Side-chain preferences of an antibody Fv modelled against a bacterial nucleotidyl transferase domain protein

The target was a bacterial polymerase nucleotidyl transferase domain-containing protein, possibly represented by a single domain. Its modelled binding site comprised a helix, the loop and strand following it, and a neighbouring loop.

Target sequence: MPDQPKILISPEHWRIVSEILQRHVPNLEVWAFGSRAKGKATLYSDLDLAIITSRPLDLAVLAKISIDFAESDLPWRVDIADWATLSEGFRKIIEKDKVVVQNGPRQQGSQSQN

Starting Fv: VH: QVQLQESGPGLVKPSETLSLTCTVSGFSISSADLHWVRQAPGKGLEWLGVIDGEGGYLYNTPFTSRLTISVDTSKNQFSLKLSSVTAADTAVYYCARKKGKIFDHWGQGTLVTVSS VL: EIVLTQSPDFQSVTPKEKVTITCRASQSVRFYLHWYQQKPDQSPKLLIKHASKLESGIPSRFSGSGSGTDFTLTINSLEAEDAATYYCQQSYSYPFTFGQGTKLEIK

Backbone model:
């Protein structure tokens, strides 16, 4: 994967994370938060991800993502938060320290057209 | 092929230090987490601790004052030292490789008896 | 720490019968629960990973189910070679812990 986010993660582990995200939620923005996003992680710390949704994800999709992360070669667990289901207070905590790890859909059009 | 093999003295006196070595082959120590697990005779399995190829480690709480796990990547070996042993430390000691979240390969185990 | 409690501790079983072993976690481990078989004088052998996924090379008569706190290992048609002690193990959080074991013997 070309662009590794600024969190404590190896290139090989990032490849695994990005492949799973692209498989299940390719069109959604995803943020890292928690210790790995704040630079306070140990090598065995979890990875905390928020999937930026306007409506709750299908529980089957969340389950498949969780299973793929658990069965992967990642040495730590990955915890998934569905943004649409989170409290306002928790959203503010995540927003303060987030690192964007996957962009959402591109905007229509371009300013450079002549 | 992946192999792990424990070695060390089978008999240790009370109050002394138990010292074991795990020699690995078929994979790079830098690519996996290496664990020690023990089993008292007729009893279940007890996780002792983990080390990675860069020397990062974590010990099970009851053992933090007595346990030292170390790695020598040039020899494809890692070791366990357990100080101040008692008869309660008599067990078969296993080294195991964790890949992802599972122990996919185990050594044969070595019995250590703590006795006068 | 997460305590895993297996049931039963011991079972004497007739060949070809169905055997069910349970594992209960003191708190949710989601599906970070794995099953091992240990025969006398041998090291543990992985059977089921991630609650329900059969490890390569393990006979299909073995299956696993459950998530969260309640898990089951099933042997659908017991064979003589299945006489062993079975352990569940959680990898949800450190320290990793094992159940106390379930010993199966053949009648």
């Amino acid at each position: 994967m070309p662009d590794q986010p600024k969190i404590l993660i190896s290139p090989e582990h990032w490849r695994i994370v990005s492949e799973i995200l692209q498989r299940h939620v390719p069109n959604l923005e995803v943020w890292a938060f928690g210790s790995r996003a704040k630079g306070k992680a140990t090598l065995y710390s979890d990875l905390d991800l928020a999937i930026i949704t306007s409506r709750p994800l299908d529980l089957a999709v969340l389950a498949k993502i969780s299973i793929d992360f658990a069965e992967s070669d990642l040495p730590w667990r990955v915890d998934i938060a569905d943004w649409a289901t989170l409290s306002e207070g928790f959203r503010k905590i995540i927003e303060k320290d987030k690192v964007v790890v996957q962009n959402g859909p591109r905007q229509q059009g371009s300013q450079s057209q002549n | 092929q992946v192999q792990l093999q424990e070695s060390g003295p089978g008999l240790v006196k009370p109050s002394e230090t138990l010292s074991l070595t795990c020699t690995v082959s078929g994979f790079s120590i830098s690519s996996a987490d290496l664990h020690w697990v023990r089993q008292a005779p007729g009893k279940g399995l007890e996780w002792l601790g983990v080390i990675d190829g860069e020397g990062g480690y974590l010990y099970n709480t009851p053992f933090t004052s007595r346990l030292t796990i170390s790695v020598d990547t040039s020899k494809n070996q890692f070791s366990l030292k357990l100080s101040s042993v008692t008869a309660a430390d008599t067990a078969v000691y296993y080294c195991a490789r964790k890949k992802g979240k599972i122990f996919d390969h185990w050594g044969q185990g070595t019995l250590v008896t703590v006795s006068s | 720490e997460i305590v895993l409690t297996q049931s039963p501790d011991f079972q004497s079983v007739t060949p070809k019968e169905k055997v069910t072993i349970t594992c209960r976690a003191s708190q949710s481990v989601r599906f970070y629960l794995h099953w091992y078989q240990q025969k006398p004088d041998q090291s543990p052998k992985l059977l089921i990973k991630h609650a329900s996924k059969l490890e390569s090379g393990i006979p299909s008569r073995f299956s696993g189910s459950g998530s969260g706190t309640d898990f089951t290992l099933t042997i659908n048609s017991l064979e003589a070679e299945d006489a062993a002690t079975y352990y569940c193990q959680q990898s949800y959080s450190y320290p990793f812990t094992f159940g106390q074991g379930t010993k199966l013997e053949i009648k």

Heavy- and light-chain residues carry the prefixes H: and L:, target residues carry none, and numbering is sequential along each chain. Initially, the light chain lay against the helix from Ser66 to Glu71 and reached Tyr44, Arg77 and Asp79, while CDR-H3 met the helix end and the loop at Asp73 and Leu74. All structures and outcomes here were computed rather than measured. Each round was built on and compared with the best design so far, termed the reference.

1. Editing L:tyrosine 92 to arginine and L:serine 93 to glycine gave a far poorer predicted binder. In CDR-L3, L:Tyr92 had packed against Arg77 and hydrogen-bonded to it through the backbone, whereas L:Ser93 only grazed it. The variant could not be placed reliably, perhaps because a charged side chain replaced that packing surface.

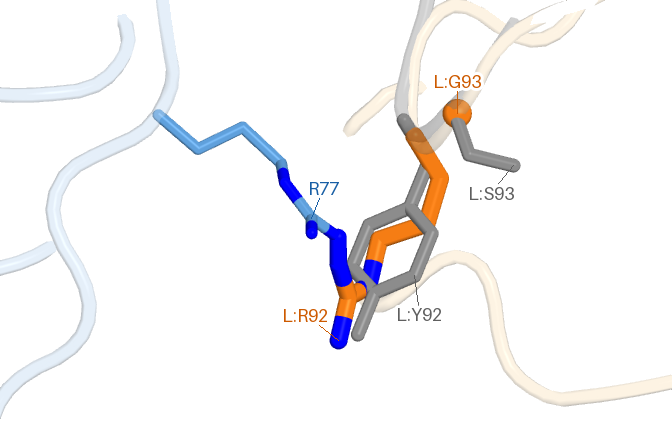
L:Tyrosine 92 to arginine and L:serine 93 to glycine near Arg77, with old side chains gray, new ones orange and target residues blue. Here and below, any dashes link polar atoms that lie close in one sampled model; only those that persist from model to model count as bonds in the text.

2. Changing L:histidine 50 to asparagine and L:lysine 53 to histidine was computed to be unfavorable. In CDR-L2, L:Asn50 still packed against Ala70 but lost the hydrogen bond to its backbone and the packing against Glu71. L:His53 replaced a salt bridge to Glu71 with a hydrogen bond and packing, apparently insufficient compensation.

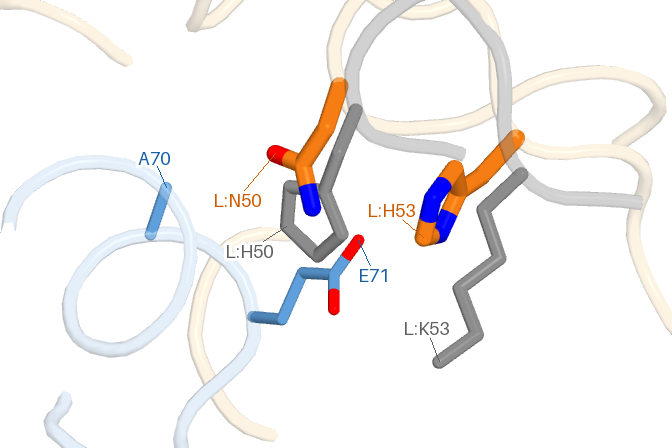
L:Histidine 50 to asparagine and L:lysine 53 to histidine beside Ala70 and Glu71.

3. Combining H:glycine 100 to tyrosine, L:arginine 30 to lysine and L:tyrosine 94 to phenylalanine produced a poorer predicted binder with an uncertain pose. L:Arg30 had formed a salt bridge with Asp79, and L:Tyr94 had rested against Tyr44. Those edits were conservative, so crowding where H:Gly100 skirted the Ser72 to Pro75 loop was a plausible cause.

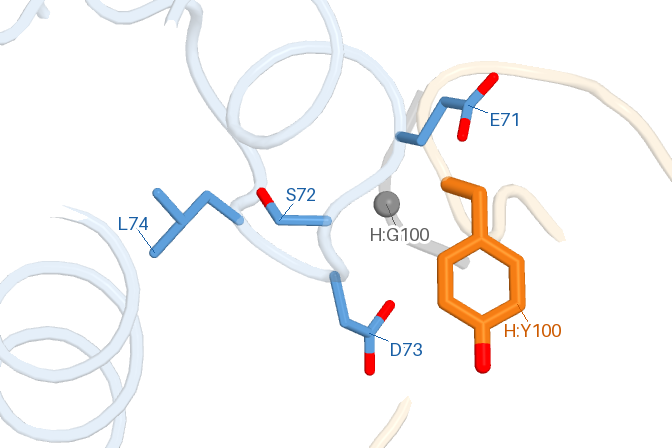
H:Glycine 100 to tyrosine beside Glu71 through Leu74.

4. The edits H:glycine 100 to leucine, L:arginine 30 to tyrosine and L:tyrosine 32 to tryptophan were computed to be strongly unfavorable. No dependable pose emerged. The Asp79 salt bridge was no longer possible, and added bulk may have crowded the loop or the place of L:Tyr32 against Ala70 and Arg77.

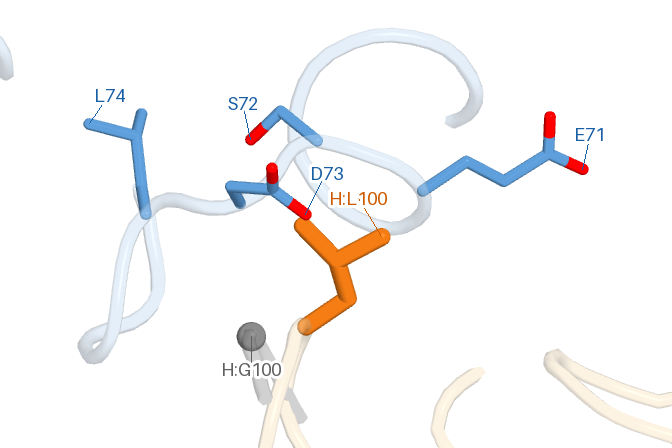
H:Glycine 100 to leucine, overlaid on the reference pose, near Glu71 through Leu74.

5. Changing L:arginine 30 to methionine and L:tyrosine 92 to glutamate yielded a much poorer predicted binder. Although glutamate could in principle pair with Arg77, the complex was unresolved. Losing the tyrosine's packing there, together with the Asp79 salt bridge, may have outweighed any attraction.

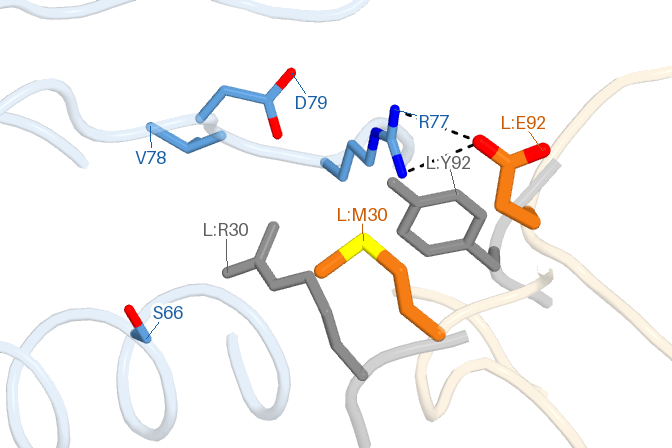
L:Arginine 30 to methionine and L:tyrosine 92 to glutamate near Arg77 and Asp79.

6. Editing H:aspartate 33 to asparagine and H:aspartate 52 to alanine was computed to be highly unfavorable. H:Asp33 had only brushed Tyr44 and Pro75, and H:Asp52 Leu43 and Tyr44. These marginal contacts did not explain the result, and the variant had no trustworthy pose.

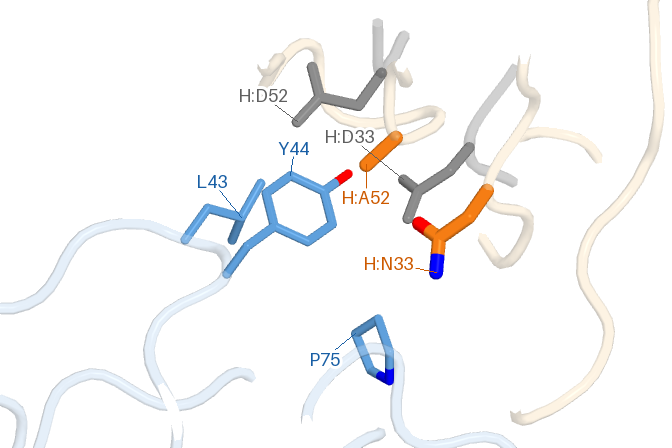
H:Aspartate 33 to asparagine and H:aspartate 52 to alanine near Leu43, Tyr44 and Pro75.

7. Together, H:lysine 98 to methionine, H:lysine 101 to leucine and L:arginine 30 to serine made a far poorer predicted binder, with no settled orientation. H:Lys98 had scarcely reached Pro75, and L:Arg30 had paired with Asp79. H:Lys101 had hydrogen-bonded to the backbones of Phe69, Ala70 and Leu74. This was probably the main loss, since an ammonium group suits the exposed carbonyls at a helix end and leucine cannot substitute.

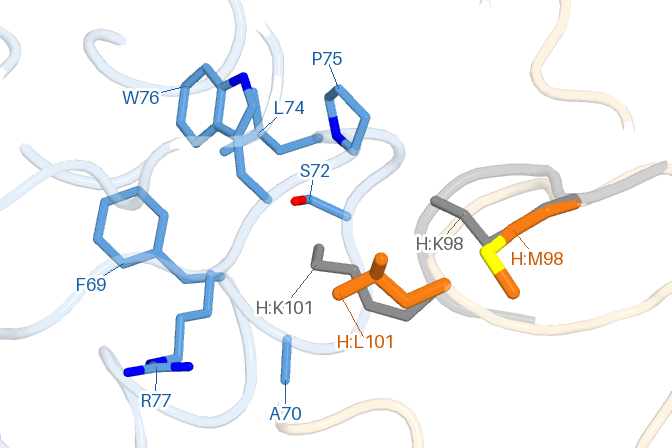
H:Lysine 101 to leucine and H:lysine 98 to methionine, overlaid on the reference pose, near Phe69, Ala70, Leu74 and Pro75.

8. Changing H:aspartate 33 to isoleucine, L:phenylalanine 31 to asparagine and L:tyrosine 92 to aspartate was computed to be very unfavorable. H:Asp33 had contributed little contact, but L:Phe31 had covered Ser66, Ile67 and Ala70, and L:Tyr92 Arg77. Small polar groups presumably replaced these rings badly, though the model was too uncertain to show it.

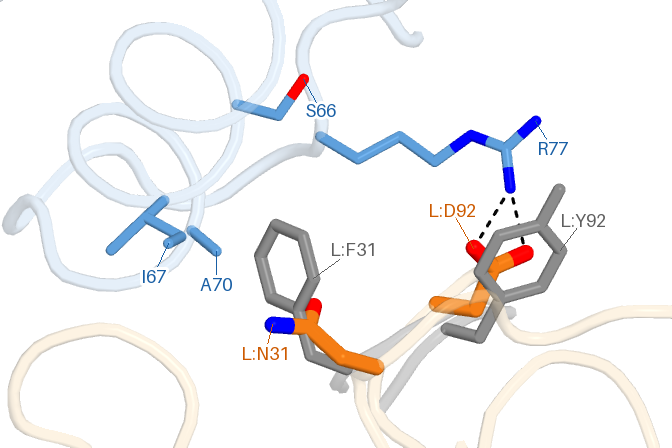
L:Tyrosine 92 to aspartate and L:phenylalanine 31 to asparagine near Ser66, Ile67, Ala70 and Arg77.

9. The edits L:arginine 30 to proline, L:phenylalanine 31 to methionine and L:tyrosine 92 to isoleucine were computed to be roughly neutral and were not retained. L:Pro30 gave up the Asp79 salt bridge but also removed a positive charge near Arg77. L:Met31 still met Ile67 and Ala70, L:Ile92 packed against Arg77 without the hydrogen bond, and L:Lys53 gained packing against Glu71. Nonpolar replacements thus seemed tolerable.

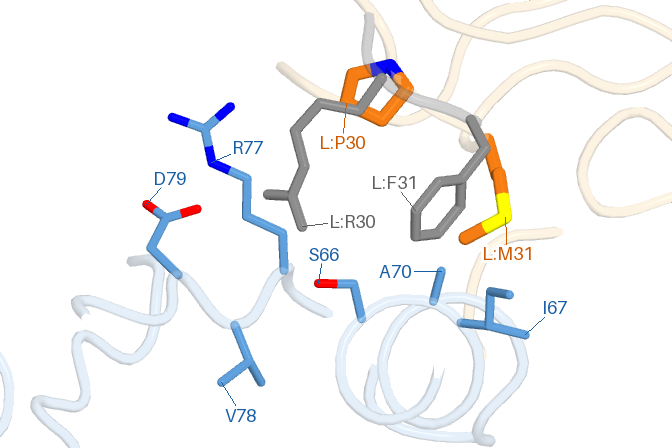
L:Phenylalanine 31 to methionine and L:arginine 30 to proline near Ile67, Ala70, Arg77 and Asp79.

10. Combining H:isoleucine 51 to leucine, L:tyrosine 32 to leucine and L:histidine 50 to arginine gave a much poorer predicted binder that lacked a reliable pose. H:Ile51 had only grazed Tyr44, so losing the two light-chain rings against Ala70 was the likelier cause.

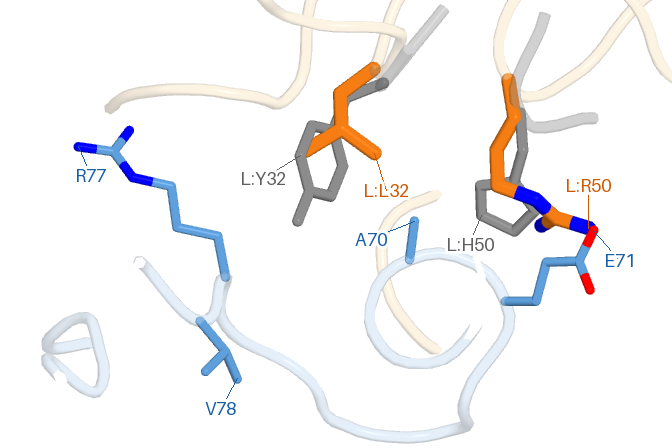
L:Histidine 50 to arginine and L:tyrosine 32 to leucine near Ala70, Glu71 and Arg77.

11. Editing L:tyrosine 32 to arginine and L:lysine 53 to arginine was computed to be strongly unfavorable, leaving the pose undetermined. L:Arg53 preserved the charge that had paired with Glu71, but L:Arg32 removed a ring from Ala70 and Arg77 and may also have repelled the latter.

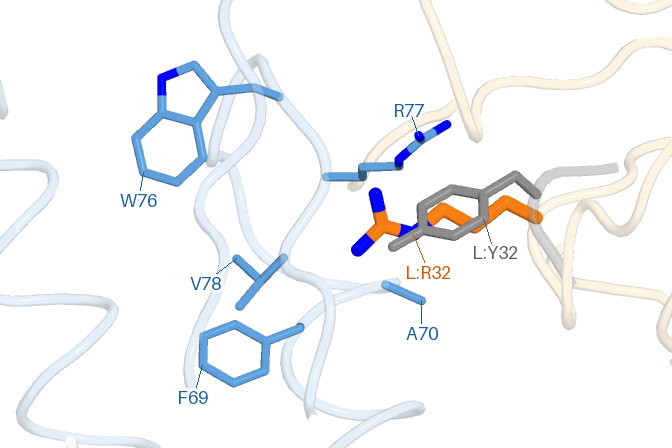
L:Tyrosine 32 to arginine near Ala70, Trp76 and Arg77.

12. With H:aspartate 33 to methionine, H:valine 50 to lysine and L:lysine 53 to asparagine, the Fv was a far poorer predicted binder and could not be positioned with confidence. Both heavy-chain residues had lightly touched Tyr44, and L:Lys53 had paired with Glu71. Burying a lysine near Tyr44 may have been costly, although that edit was not isolated.

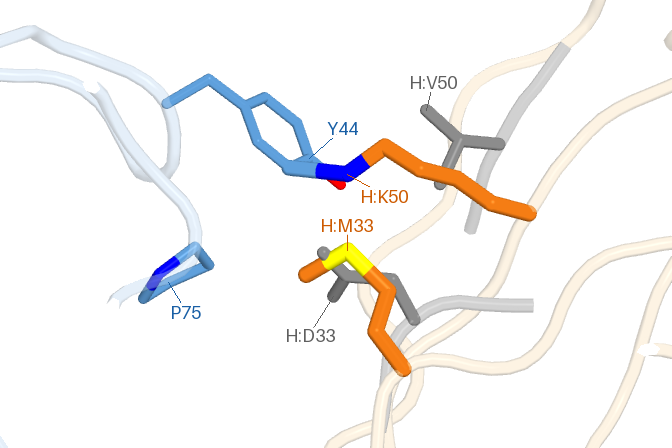
H:Aspartate 33 to methionine and H:valine 50 to lysine near Tyr44 and Pro75.

13. Changing H:isoleucine 102 to alanine, L:lysine 53 to isoleucine and L:phenylalanine 96 to leucine gave a better predicted binder, which became the reference. The Glu71 salt bridge disappeared, as did the packing of L:Phe31 against Ile67 and L:His50 against Glu71. New hydrogen bonds joined the H:Gly100 backbone to Asp73 and L:Tyr94 to the Pro75 backbone. Positions H:102 and L:96 made no persistent target contact before or after, so their smaller side chains may have helped by letting the binder's loops settle differently.

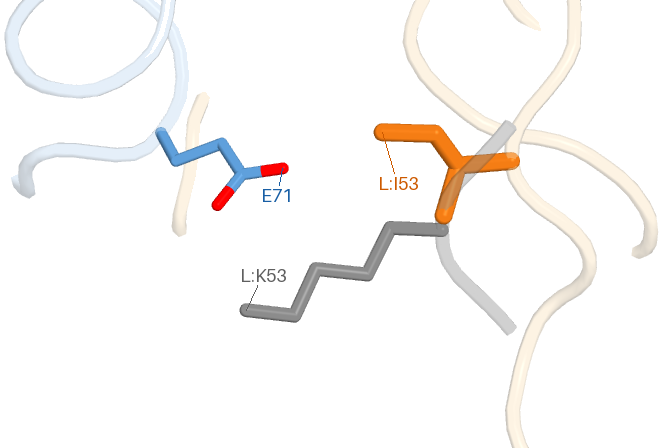
L:Lysine 53 to isoleucine beside Glu71.

14. Editing H:aspartate 33 to isoleucine and H:glycine 100 to leucine was computed to be highly unfavorable, with no credible pose. H:Asp33 had remained peripheral, whereas the H:Gly100 backbone had bonded to Asp73, an approach that leucine plausibly obstructed.

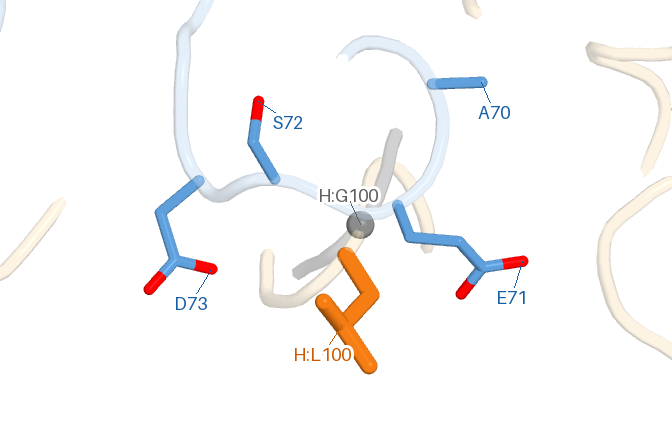
H:Glycine 100 to leucine beside Ala70 through Asp73.

15. The edits H:tyrosine 57 to proline and L:arginine 30 to serine gave a comparable predicted binder, leaving the reference unchanged. H:Tyr57 had brushed Leu43 and Tyr44, and proline brushed only the latter. L:Ser30 lost the Asp79 salt bridge, which was either dispensable or perhaps offset by a new hydrogen bond from the H:Asp52 backbone to Tyr44.

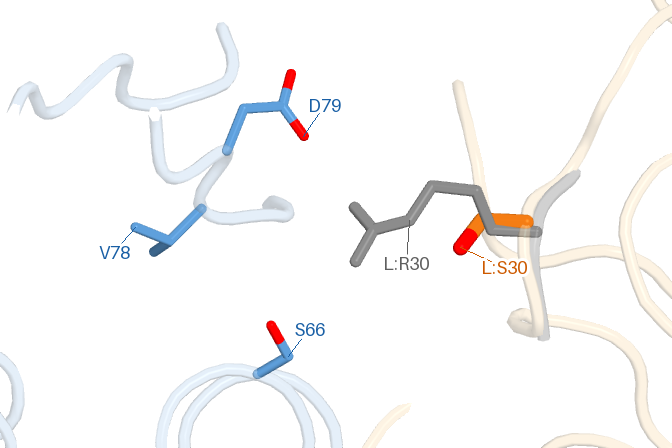
L:Arginine 30 to serine near Ser66, Val78 and Asp79.

16. Changing H:glycine 100 to alanine and L:histidine 50 to aspartate made a much poorer predicted binder of uncertain placement. The original residues had hydrogen-bonded to Asp73 and Ala70, respectively. Even a methyl group may have crowded the loop, or aspartate may have been a poor substitute for the ring against Ala70, with acidic Glu71 nearby.

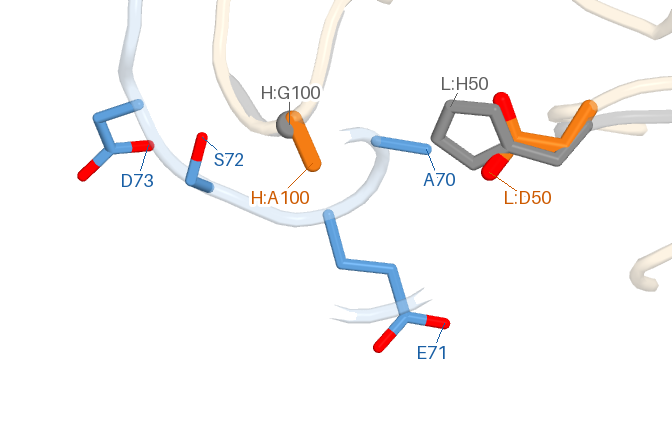
H:Glycine 100 to alanine and L:histidine 50 to aspartate beside Ala70 through Asp73.

17. Editing H:aspartate 33 to leucine and H:lysine 98 to methionine was computed to be favorable, and both edits entered the reference. H:Leu33 packed against Pro75, which aspartate had only grazed, while H:Met98 lost the lysine's hydrogen bond to the Pro75 backbone. Less polar surroundings probably suited the proline ring, but neither edit could be credited alone.

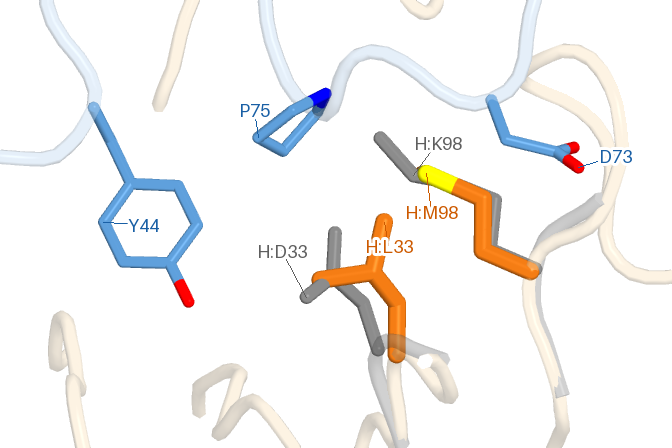
H:Aspartate 33 to leucine and H:lysine 98 to methionine near Tyr44, Asp73 and Pro75.

18. Combining H:glycine 100 to lysine, H:lysine 101 to methionine and L:tyrosine 32 to phenylalanine yielded a poorer predicted binder. H:Lys100 packed against Glu71 instead of bonding to Asp73. H:Met101 lay against Pro75 and Trp76, forfeiting hydrogen bonds to Phe69, Ala70, Ser72 and Leu74. Because L:Phe32 kept the contacts with Ala70 and Arg77, the CDR-H3 edits seemed the likelier cause.

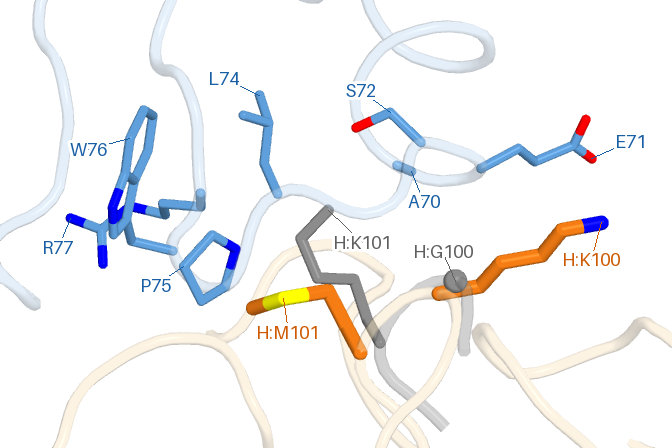
H:Lysine 101 to methionine and H:glycine 100 to lysine near Glu71, Ser72, Pro75 and Trp76.

The best design overall came from round 17 and was a far better predicted binder than the start. It carried H:Ala102, L:Ile53 and L:Leu96 from round 13, together with H:Leu33 and H:Met98.

Final Fv: VH: QVQLQESGPGLVKPSETLSLTCTVSGFSISSALLHWVRQAPGKGLEWLGVIDGEGGYLYNTPFTSRLTISVDTSKNQFSLKLSSVTAADTAVYYCARMKGKAFDHWGQGTLVTVSS VL: EIVLTQSPDFQSVTPKEKVTITCRASQSVRFYLHWYQQKPDQSPKLLIKHASILESGIPSRFSGSGSGTDFTLTINSLEAEDAATYYCQQSYSYPLTFGQGTKLEIK

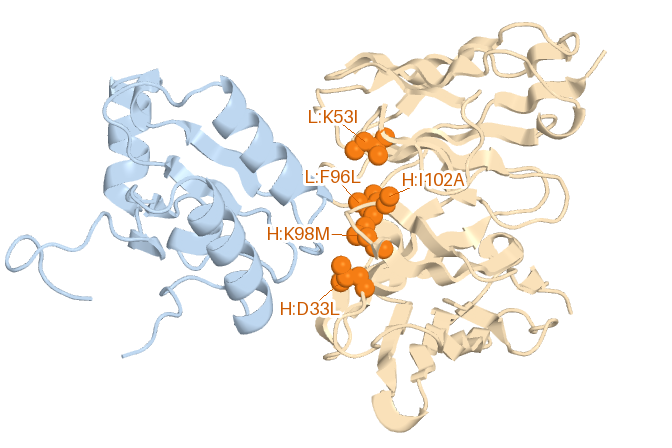
The final complex, with the target pale blue, the binder pale orange and side chains differing from the start as orange spheres.

The predictions favored a polar CDR-H3 centre flanked by packing residues. H:Lys101 hydrogen-bonded to the helix end and following loop, H:Gly100 brought its backbone to Asp73, and H:Lys99 formed a salt bridge with that aspartate. On one flank, the models preferred rings at L:32 and L:50 against Ala70, and aromatic or sizeable nonpolar side chains at L:31 against the helix and L:92 against Arg77. On the other, H:Leu33 covered Pro75, while H:Val50, H:Leu58 and L:Tyr94 packed against Tyr44. Smaller residues at H:102 and L:96 and methionine at H:98 were favored only as parts of combinations, and the salt bridges to Glu71 and Asp79 appeared expendable. With the caveat that every round combined edits, the predictions argued against enlarging H:Gly100, making H:Lys101 nonpolar, replacing L:His50, or placing charge at L:32, L:92 or H:50.